User: A glutamate juts from an acidic loop on my target, a metal-dependent transcriptional regulator from Chloroflexota, possibly just one domain of it. How does this 66-residue minibinder meet that site?

Target: MKHDSFNESAEMYLKPISELADGDESISIAAIAGQLGISSVSATEMVHRLKDRGLLEHTQYKGVHLTDKGQRKANALIRAHHL

Starting binder: NLTPEQKEQLRPDIAQMIRRIARTKRRLRRALAAGEPPSSPIVQHIIRKLQIKQRVLPKMINKLNQ

Computed backbone of the complex, before any changes:
Amino acid sequence: MKHDSFNESAEMYLKPISELADGDESISIAAIAGQLGISSVSATEMVHRLKDRGLLEHTQYKGVHLTDKGQRKANALIRAHHL
Amino acid sequence: NLTPEQKEQLRPDIAQMIRRIARTKRRLRRALAAGEPPSSPIVQHIIRKLQIKQRVLPKMINKLNQ
């Protein structure tokens, strides 16, 4: 029904996040901030939004992983970008 | 900038990125030694991962020095 454009904007970051990780590597907030060229505060907020959507999850030591759902969405965005 | 606590957390994140760059370089060397041509999607994928990490690492180090 109504479209939530703010949540869709956060999903656009899934492609660059997936490119940062190599396989199942956990990713630090600092590495995400560096990859996206944003502040650590902004990276933390974006990570929270993606976690709320079930697209990322925390690891034991402050890192995050793409969930299966997050990886599928990232792969779809990568395919669309190449075309 | 960063607080002293944030800088102390950044140090292990930098060490982790250094280790992951080394791991990715080893993956690249093994793929080439196994006969994968440099133009293959497998090798190009590894090169892209390596380039991204190598671009991110100095940004993390620069934050530590601010």

Advisor: That glutamate is the target's Glu25, in a loop with Asp22 and Asp24. The binder's first helix faces the loop, while its second also lies against the flanking target helices, around Leu20 and Ala31. All the structures and binding effects here are computer predictions, not laboratory measurements.

User: What does Q16S/I52R do to the binder?

Advisor: It ranks far lower than the start, which remains the current lead. Binder Gln16 only grazes target Ser26, but Ile52 rests against target Glu19 and Leu20. The variant has no reliable pose. A long, charged arginine may fit poorly beside that leucine, though the edits are not separated.

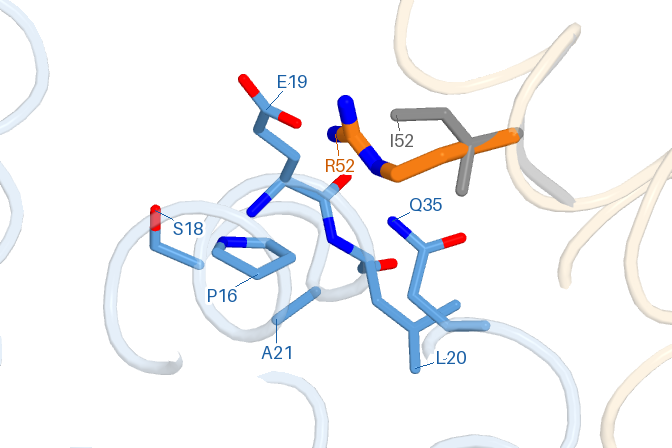
I52R laid onto the earlier pose near target Glu19 and Leu20, with the old side chain gray, the new one orange and target residues blue. Dashes in these pictures mark polar contacts in a single prediction; some don't hold up in repeat predictions, and the text doesn't count them.

User: And R48F/K59S?

Advisor: Predicted affinity falls, and the edits are dropped. Binder Arg48 hardly reaches target Glu19, whereas Lys59 lies against target Gly34 and hydrogen-bonds to its backbone. Serine is probably too short to do that, but the variant's placement is too uncertain to tell.

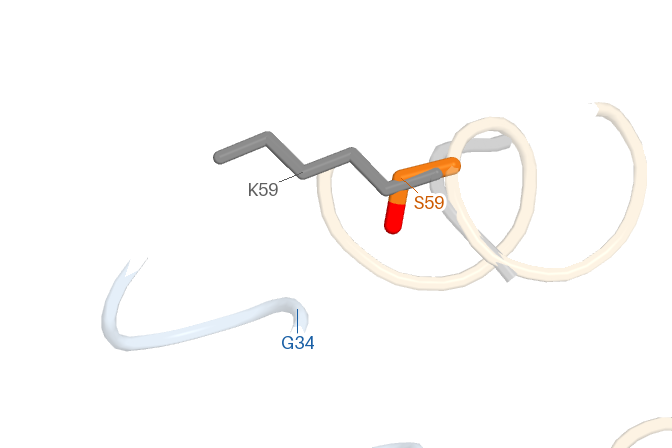
K59S beside target Gly34.

User: What about R20L/K63V?

Advisor: This ranks far higher and becomes the current lead. On the first helix, binder Leu20 keeps the arginine's contact with target Glu25 but gives up its hydrogen bond to the Ser26 backbone, which binder Gln16 now makes. Binder Arg23 gains a salt bridge to target Asp24 and settles against Glu25, while binder Thr24 loses its bond to target Asp22.

Position 63 makes no lasting contact either way. The smaller leucine may let its neighbors fit the loop better, although the valine could contribute too.

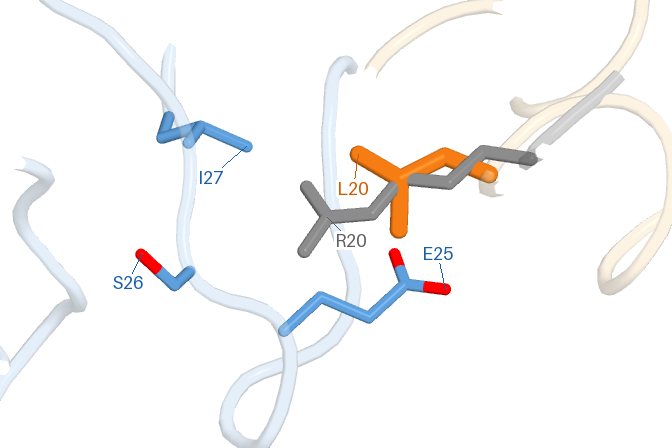
R20L with target Glu25, Ser26 and Ile27.

User: How does R27K/H45R/P58I fare on top of that?

Advisor: It is expected to be a stronger binder, so all three edits carry forward in the current lead. Binder Arg27 pairs with target Asp22 and Asp24; the lysine pairs with Asp22 and Glu25. Position 45 loses a faint contact with target Asp22, and 58 has no steady contact before or after. Replacing proline may stabilize the second helix, but no edit can be credited alone.

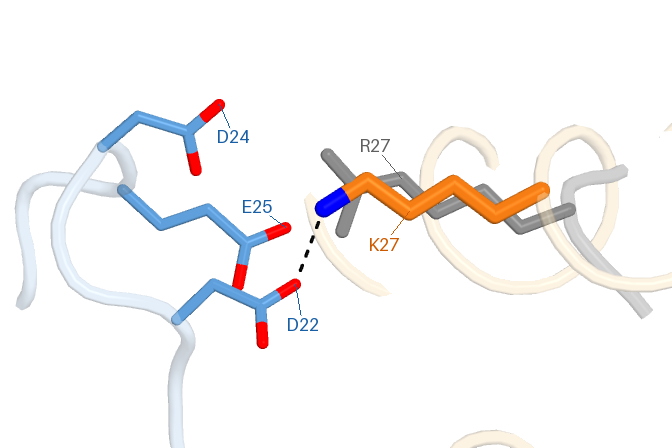
R27K among target Asp22, Asp24 and Glu25.

User: What happens with Q9E/A34S?

Advisor: Predicted affinity is about the same, and the current lead stays. Binder position 9 only brushes target Lys62, even as an oppositely charged glutamate, and neither residue at 34 engages the target.

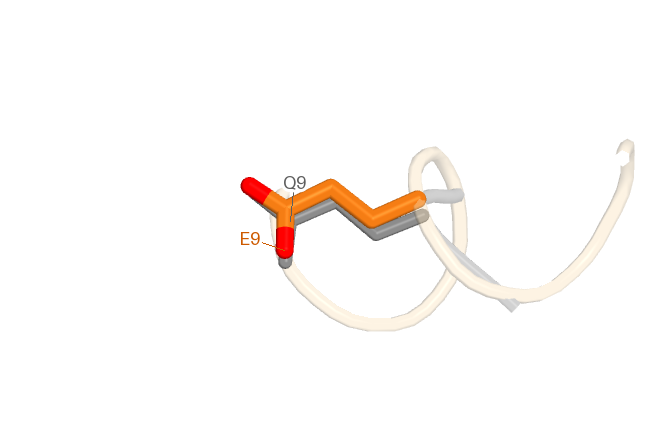
Q9E, with no target residue close enough to be drawn.

User: And L10G/K53L?

Advisor: The pair is computed to be strongly unfavorable and is discarded. Binder Lys53, on the second helix, hydrogen-bonds to the backbone of target Leu20 and forms a salt bridge with Glu25. A leucine side chain can do neither. Binder Leu10 only skims target Ala30, but glycine there could loosen the first helix. With no dependable pose, both explanations remain inferences.

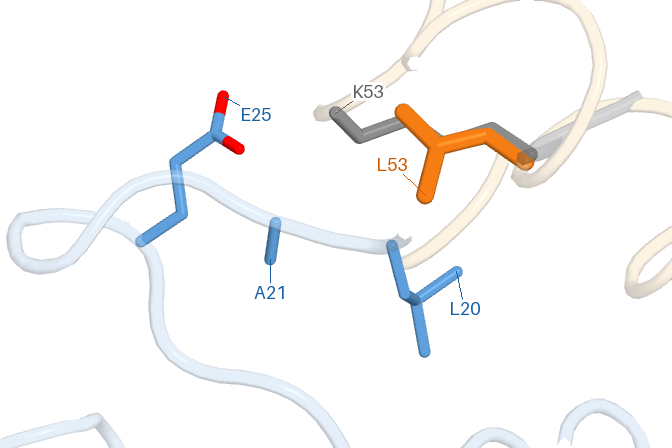
K53L laid onto the earlier pose near target Leu20, Ala21 and Glu25.

User: What does the round with P12Q/R48E show?

Advisor: It ranks level with the current lead and is not kept. Binder position 12 loses a marginal contact with target Lys62. Binder Arg48, which in the current lead forms a salt bridge with target Glu19, loses it on becoming glutamate. That even a charge reversal is tolerated suggests this bridge matters little.

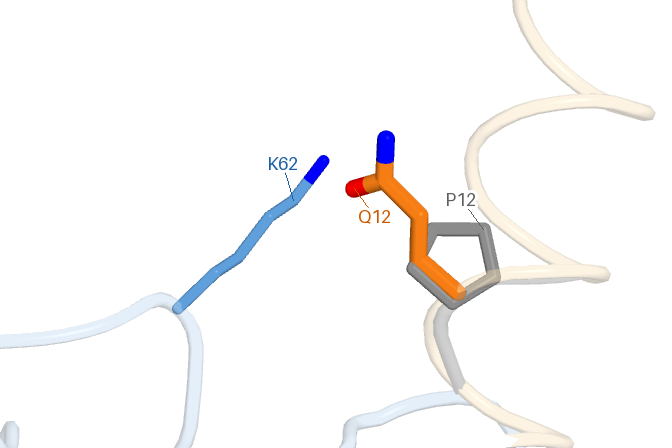
P12Q near target Lys62.

User: How about Q16I/K49L?

Advisor: Predicted affinity falls sharply, so the current lead holds. Isoleucine cannot make binder Gln16's hydrogen bond to the target Ser26 backbone. Binder Lys49 bonds to the backbone of target Ser18 and pairs with Asp22, whereas leucine merely leans on Glu19 and Asp22. Binder Lys27 also loses its bridge to target Glu25. Nonpolar side chains seem poor partners for these oxygen-rich spots.

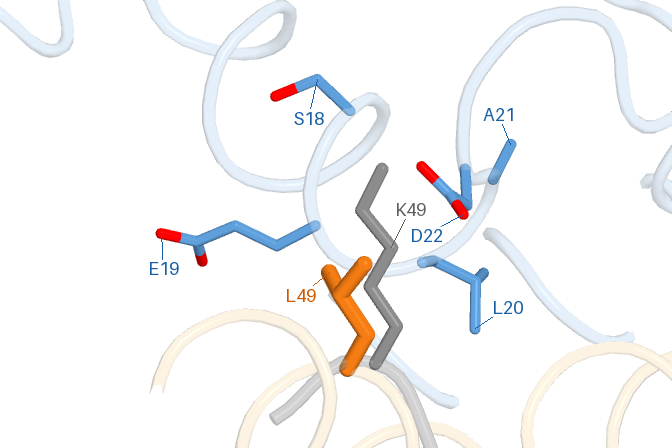
K49L beside the target stretch from Ser18 to Asp22.

User: What comes of L10K/K27A/M60L?

Advisor: This one ranks lower and is set aside. Alanine at binder position 27 forfeits the bridges to target Asp22 and Glu25. Binder Met60 covers target Ala30 and Ala31, but leucine reaches only Ala30, and binder positions 10 and 13 lose touch with that alanine. Binder Gln16 gains contact with target Ile27 and bonds to the Ser28 and Lys62 backbones, apparently without making up the loss.

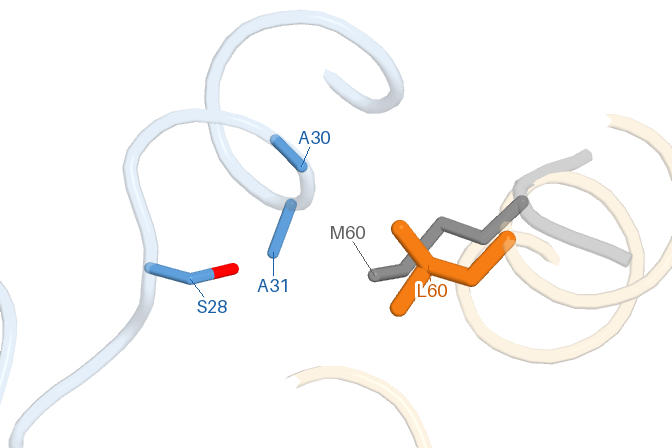
M60L with target Ser28, Ala30 and Ala31.

User: And K27F/K49N?

Advisor: The result is expected to be a much weaker binder and goes no further. Binder Phe27 has no steady contact where lysine meets target Asp22 and Glu25. Binder Asn49 hydrogen-bonds to the target's Glu19 and Leu20 backbones instead of Ser18, and still touches Asp22, but cannot form a salt bridge. Hydrogen bonding alone may not replace positive charge near this loop.

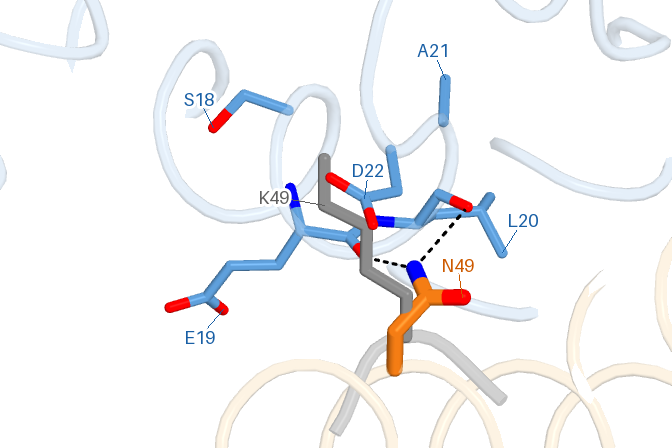
K49N beside target Ser18, Glu19, Leu20, Ala21 and Asp22.

User: What is the effect of M17K/V56Q?

Advisor: It ranks far below the current lead, which stands. Binder Val56 nestles against target Leu20, Ala31 and Gln35, and binder Met17 lightly touches the same leucine and alanine. No convincing pose emerges for the variant. Charged or polar groups would plausibly be costly to bury on this largely nonpolar patch.

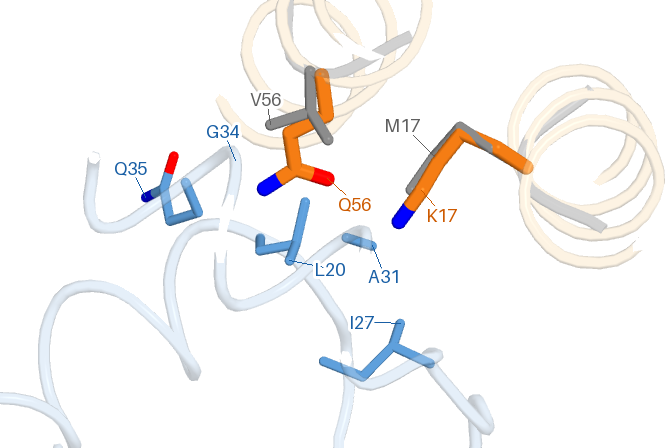
V56Q and M17K laid onto the earlier pose near target Leu20, Ala31 and Gln35.

User: What about R23H/K59H?

Advisor: Predicted affinity falls steeply, and neither edit is retained. Binder Arg23 bridges target Asp24 and Glu25, while the shorter, mostly neutral histidine scarcely reaches Glu25. Binder His59 still contacts target Gly34 but loses the backbone bond. Binder Lys27 and Lys49 also lose their bridges to target Glu25 and Asp22, respectively, although Lys49 gains a bond to the Ala21 backbone. The cost may be spread across these changes.

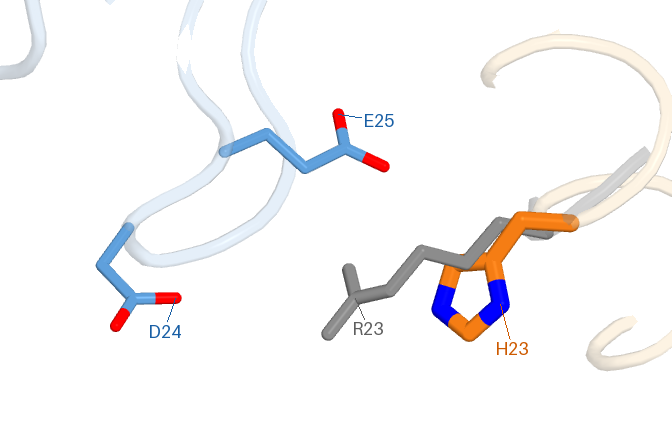
R23H with target Asp24 and Glu25.

User: How does D13I/K53R/M60N do?

Advisor: It is computed to be highly unfavorable, leaving the current lead in place. Binder Asp13 sits against target Ser28 and Ala30 and pairs with Lys62, which isoleucine cannot do. Arginine keeps binder Lys53's charge but may be too bulky near target Leu20 and Glu25, and Asn60 offers a polar group where methionine covers the target's alanines. The pose is unresolved, so any of these could be responsible.

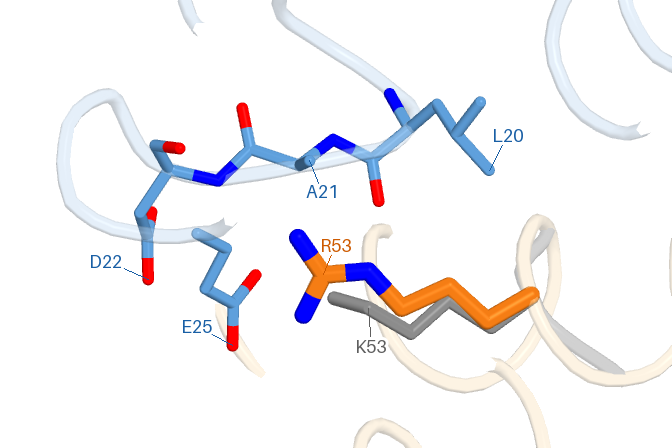
K53R laid onto the earlier pose near target Leu20, Ala21, Asp22 and Glu25.

User: And Q16K/L20M?

Advisor: This ranks much lower and is not adopted. The edited positions explain little: binder Lys16 keeps the bond to the target Ser26 backbone and adds one to its side chain, and Met20 still touches Glu25. Elsewhere, binder Thr24, Lys49 and Lys53 gain contacts, but Arg23 loses its bridge to target Asp24, and Lys27 loses those to Asp22 and Glu25. The longer side chains may disturb how the first helix meets the loop.

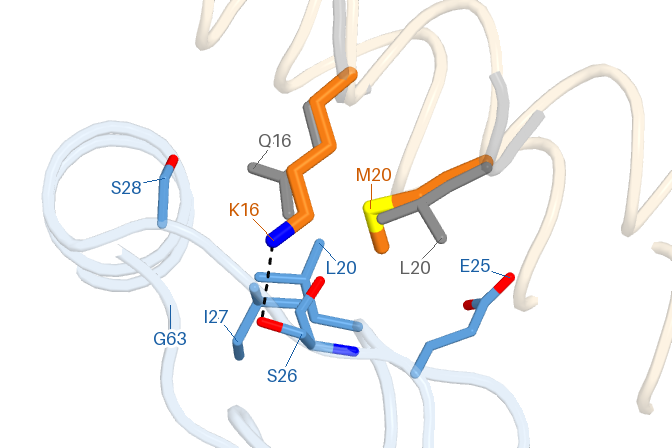
Q16K and L20M near target Glu25, Ser26, Ile27 and Ser28.

User: What does R48G/K53Q/M60I give?

Advisor: A large fall in predicted affinity, so the current lead is unchanged. Binder Gln53 keeps the bond to the target Leu20 backbone but loses the bridge to Glu25. Binder Ile60 still covers target Ala30 and Ala31, and binder Gln16 gains contact with target Ile27. Gly48 loses the seemingly dispensable bridge to target Glu19. The missing charge at 53 is a likely cause, though glycine may also weaken the helix.

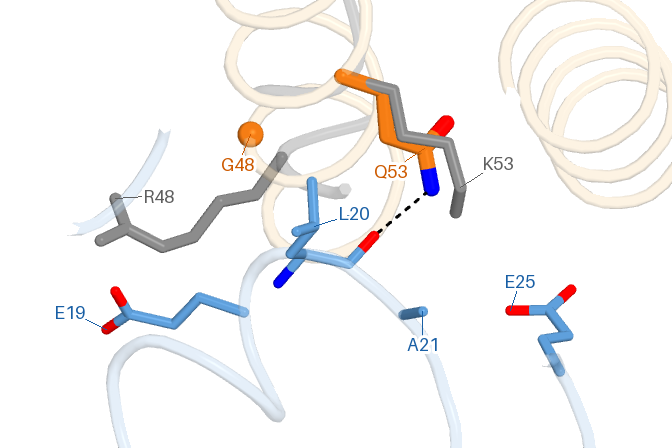
K53Q and R48G with target Glu19, Leu20, Ala21 and Glu25.

User: And R23K/T24N?

Advisor: Its rank is essentially unchanged, and the current lead is retained. Binder Lys23 only grazes target Asp24 and Glu25, and Lys27 loses its bridge to Glu25. However, binder Asn24 hydrogen-bonds to that glutamate, which threonine hardly reaches. This bond may compensate, or those bridges may be individually expendable.

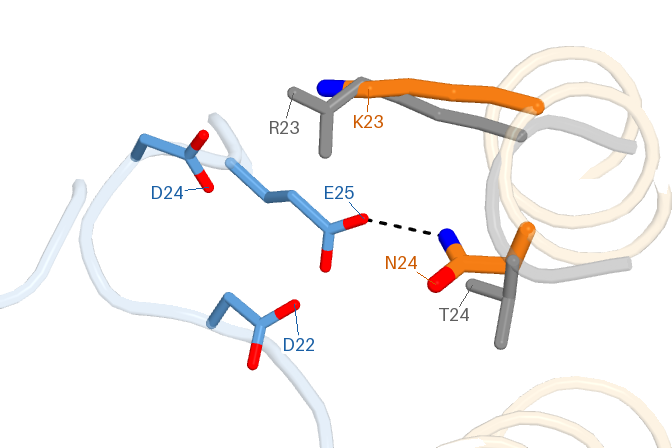
R23K and T24N with target Asp22, Asp24 and Glu25.

User: Which design is best overall?

Advisor: The one carrying R20L/R27K/H45R/P58I/K63V, which ranks far higher than the start and has a confidently predicted interface.

Final binder: NLTPEQKEQLRPDIAQMIRLIARTKRKLRRALAAGEPPSSPIVQRIIRKLQIKQRVLIKMINVLNQ

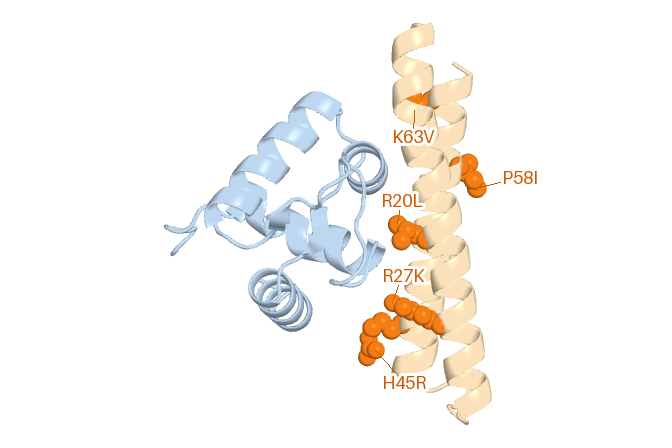
The final complex, with the target pale blue, the binder pale orange and side chains that differ from the start as orange spheres.

User: So what does this target want from a binder?

Advisor: The predictions favor positive charge around the target's acidic loop, from binder Lys27, Lys49 and Lys53, with arginine or lysine at 23. They also favor side chains that hydrogen-bond to the target backbone: binder Gln16 to Ser26, Lys49 to Ser18, Lys53 to Leu20 and Lys59 to Gly34. Binder Ile52, Val56 and Met60 supply nonpolar cover for target Leu20, Ala30 and Ala31, while binder Leu20 rests on target Glu25 and Asp13 pairs with target Lys62.

Since every round combines edits, these preferences are inferred, but binder positions 9, 12, 34 and 48 look tolerant. The predictions argue against glycine within the helices, polar groups at 52, 56 or 60, and neutral replacements for the lysines facing the loop. Even added positive charge, as at 16 or 52, comes with lower predicted affinity, so charge appears useful only where the side chain fits.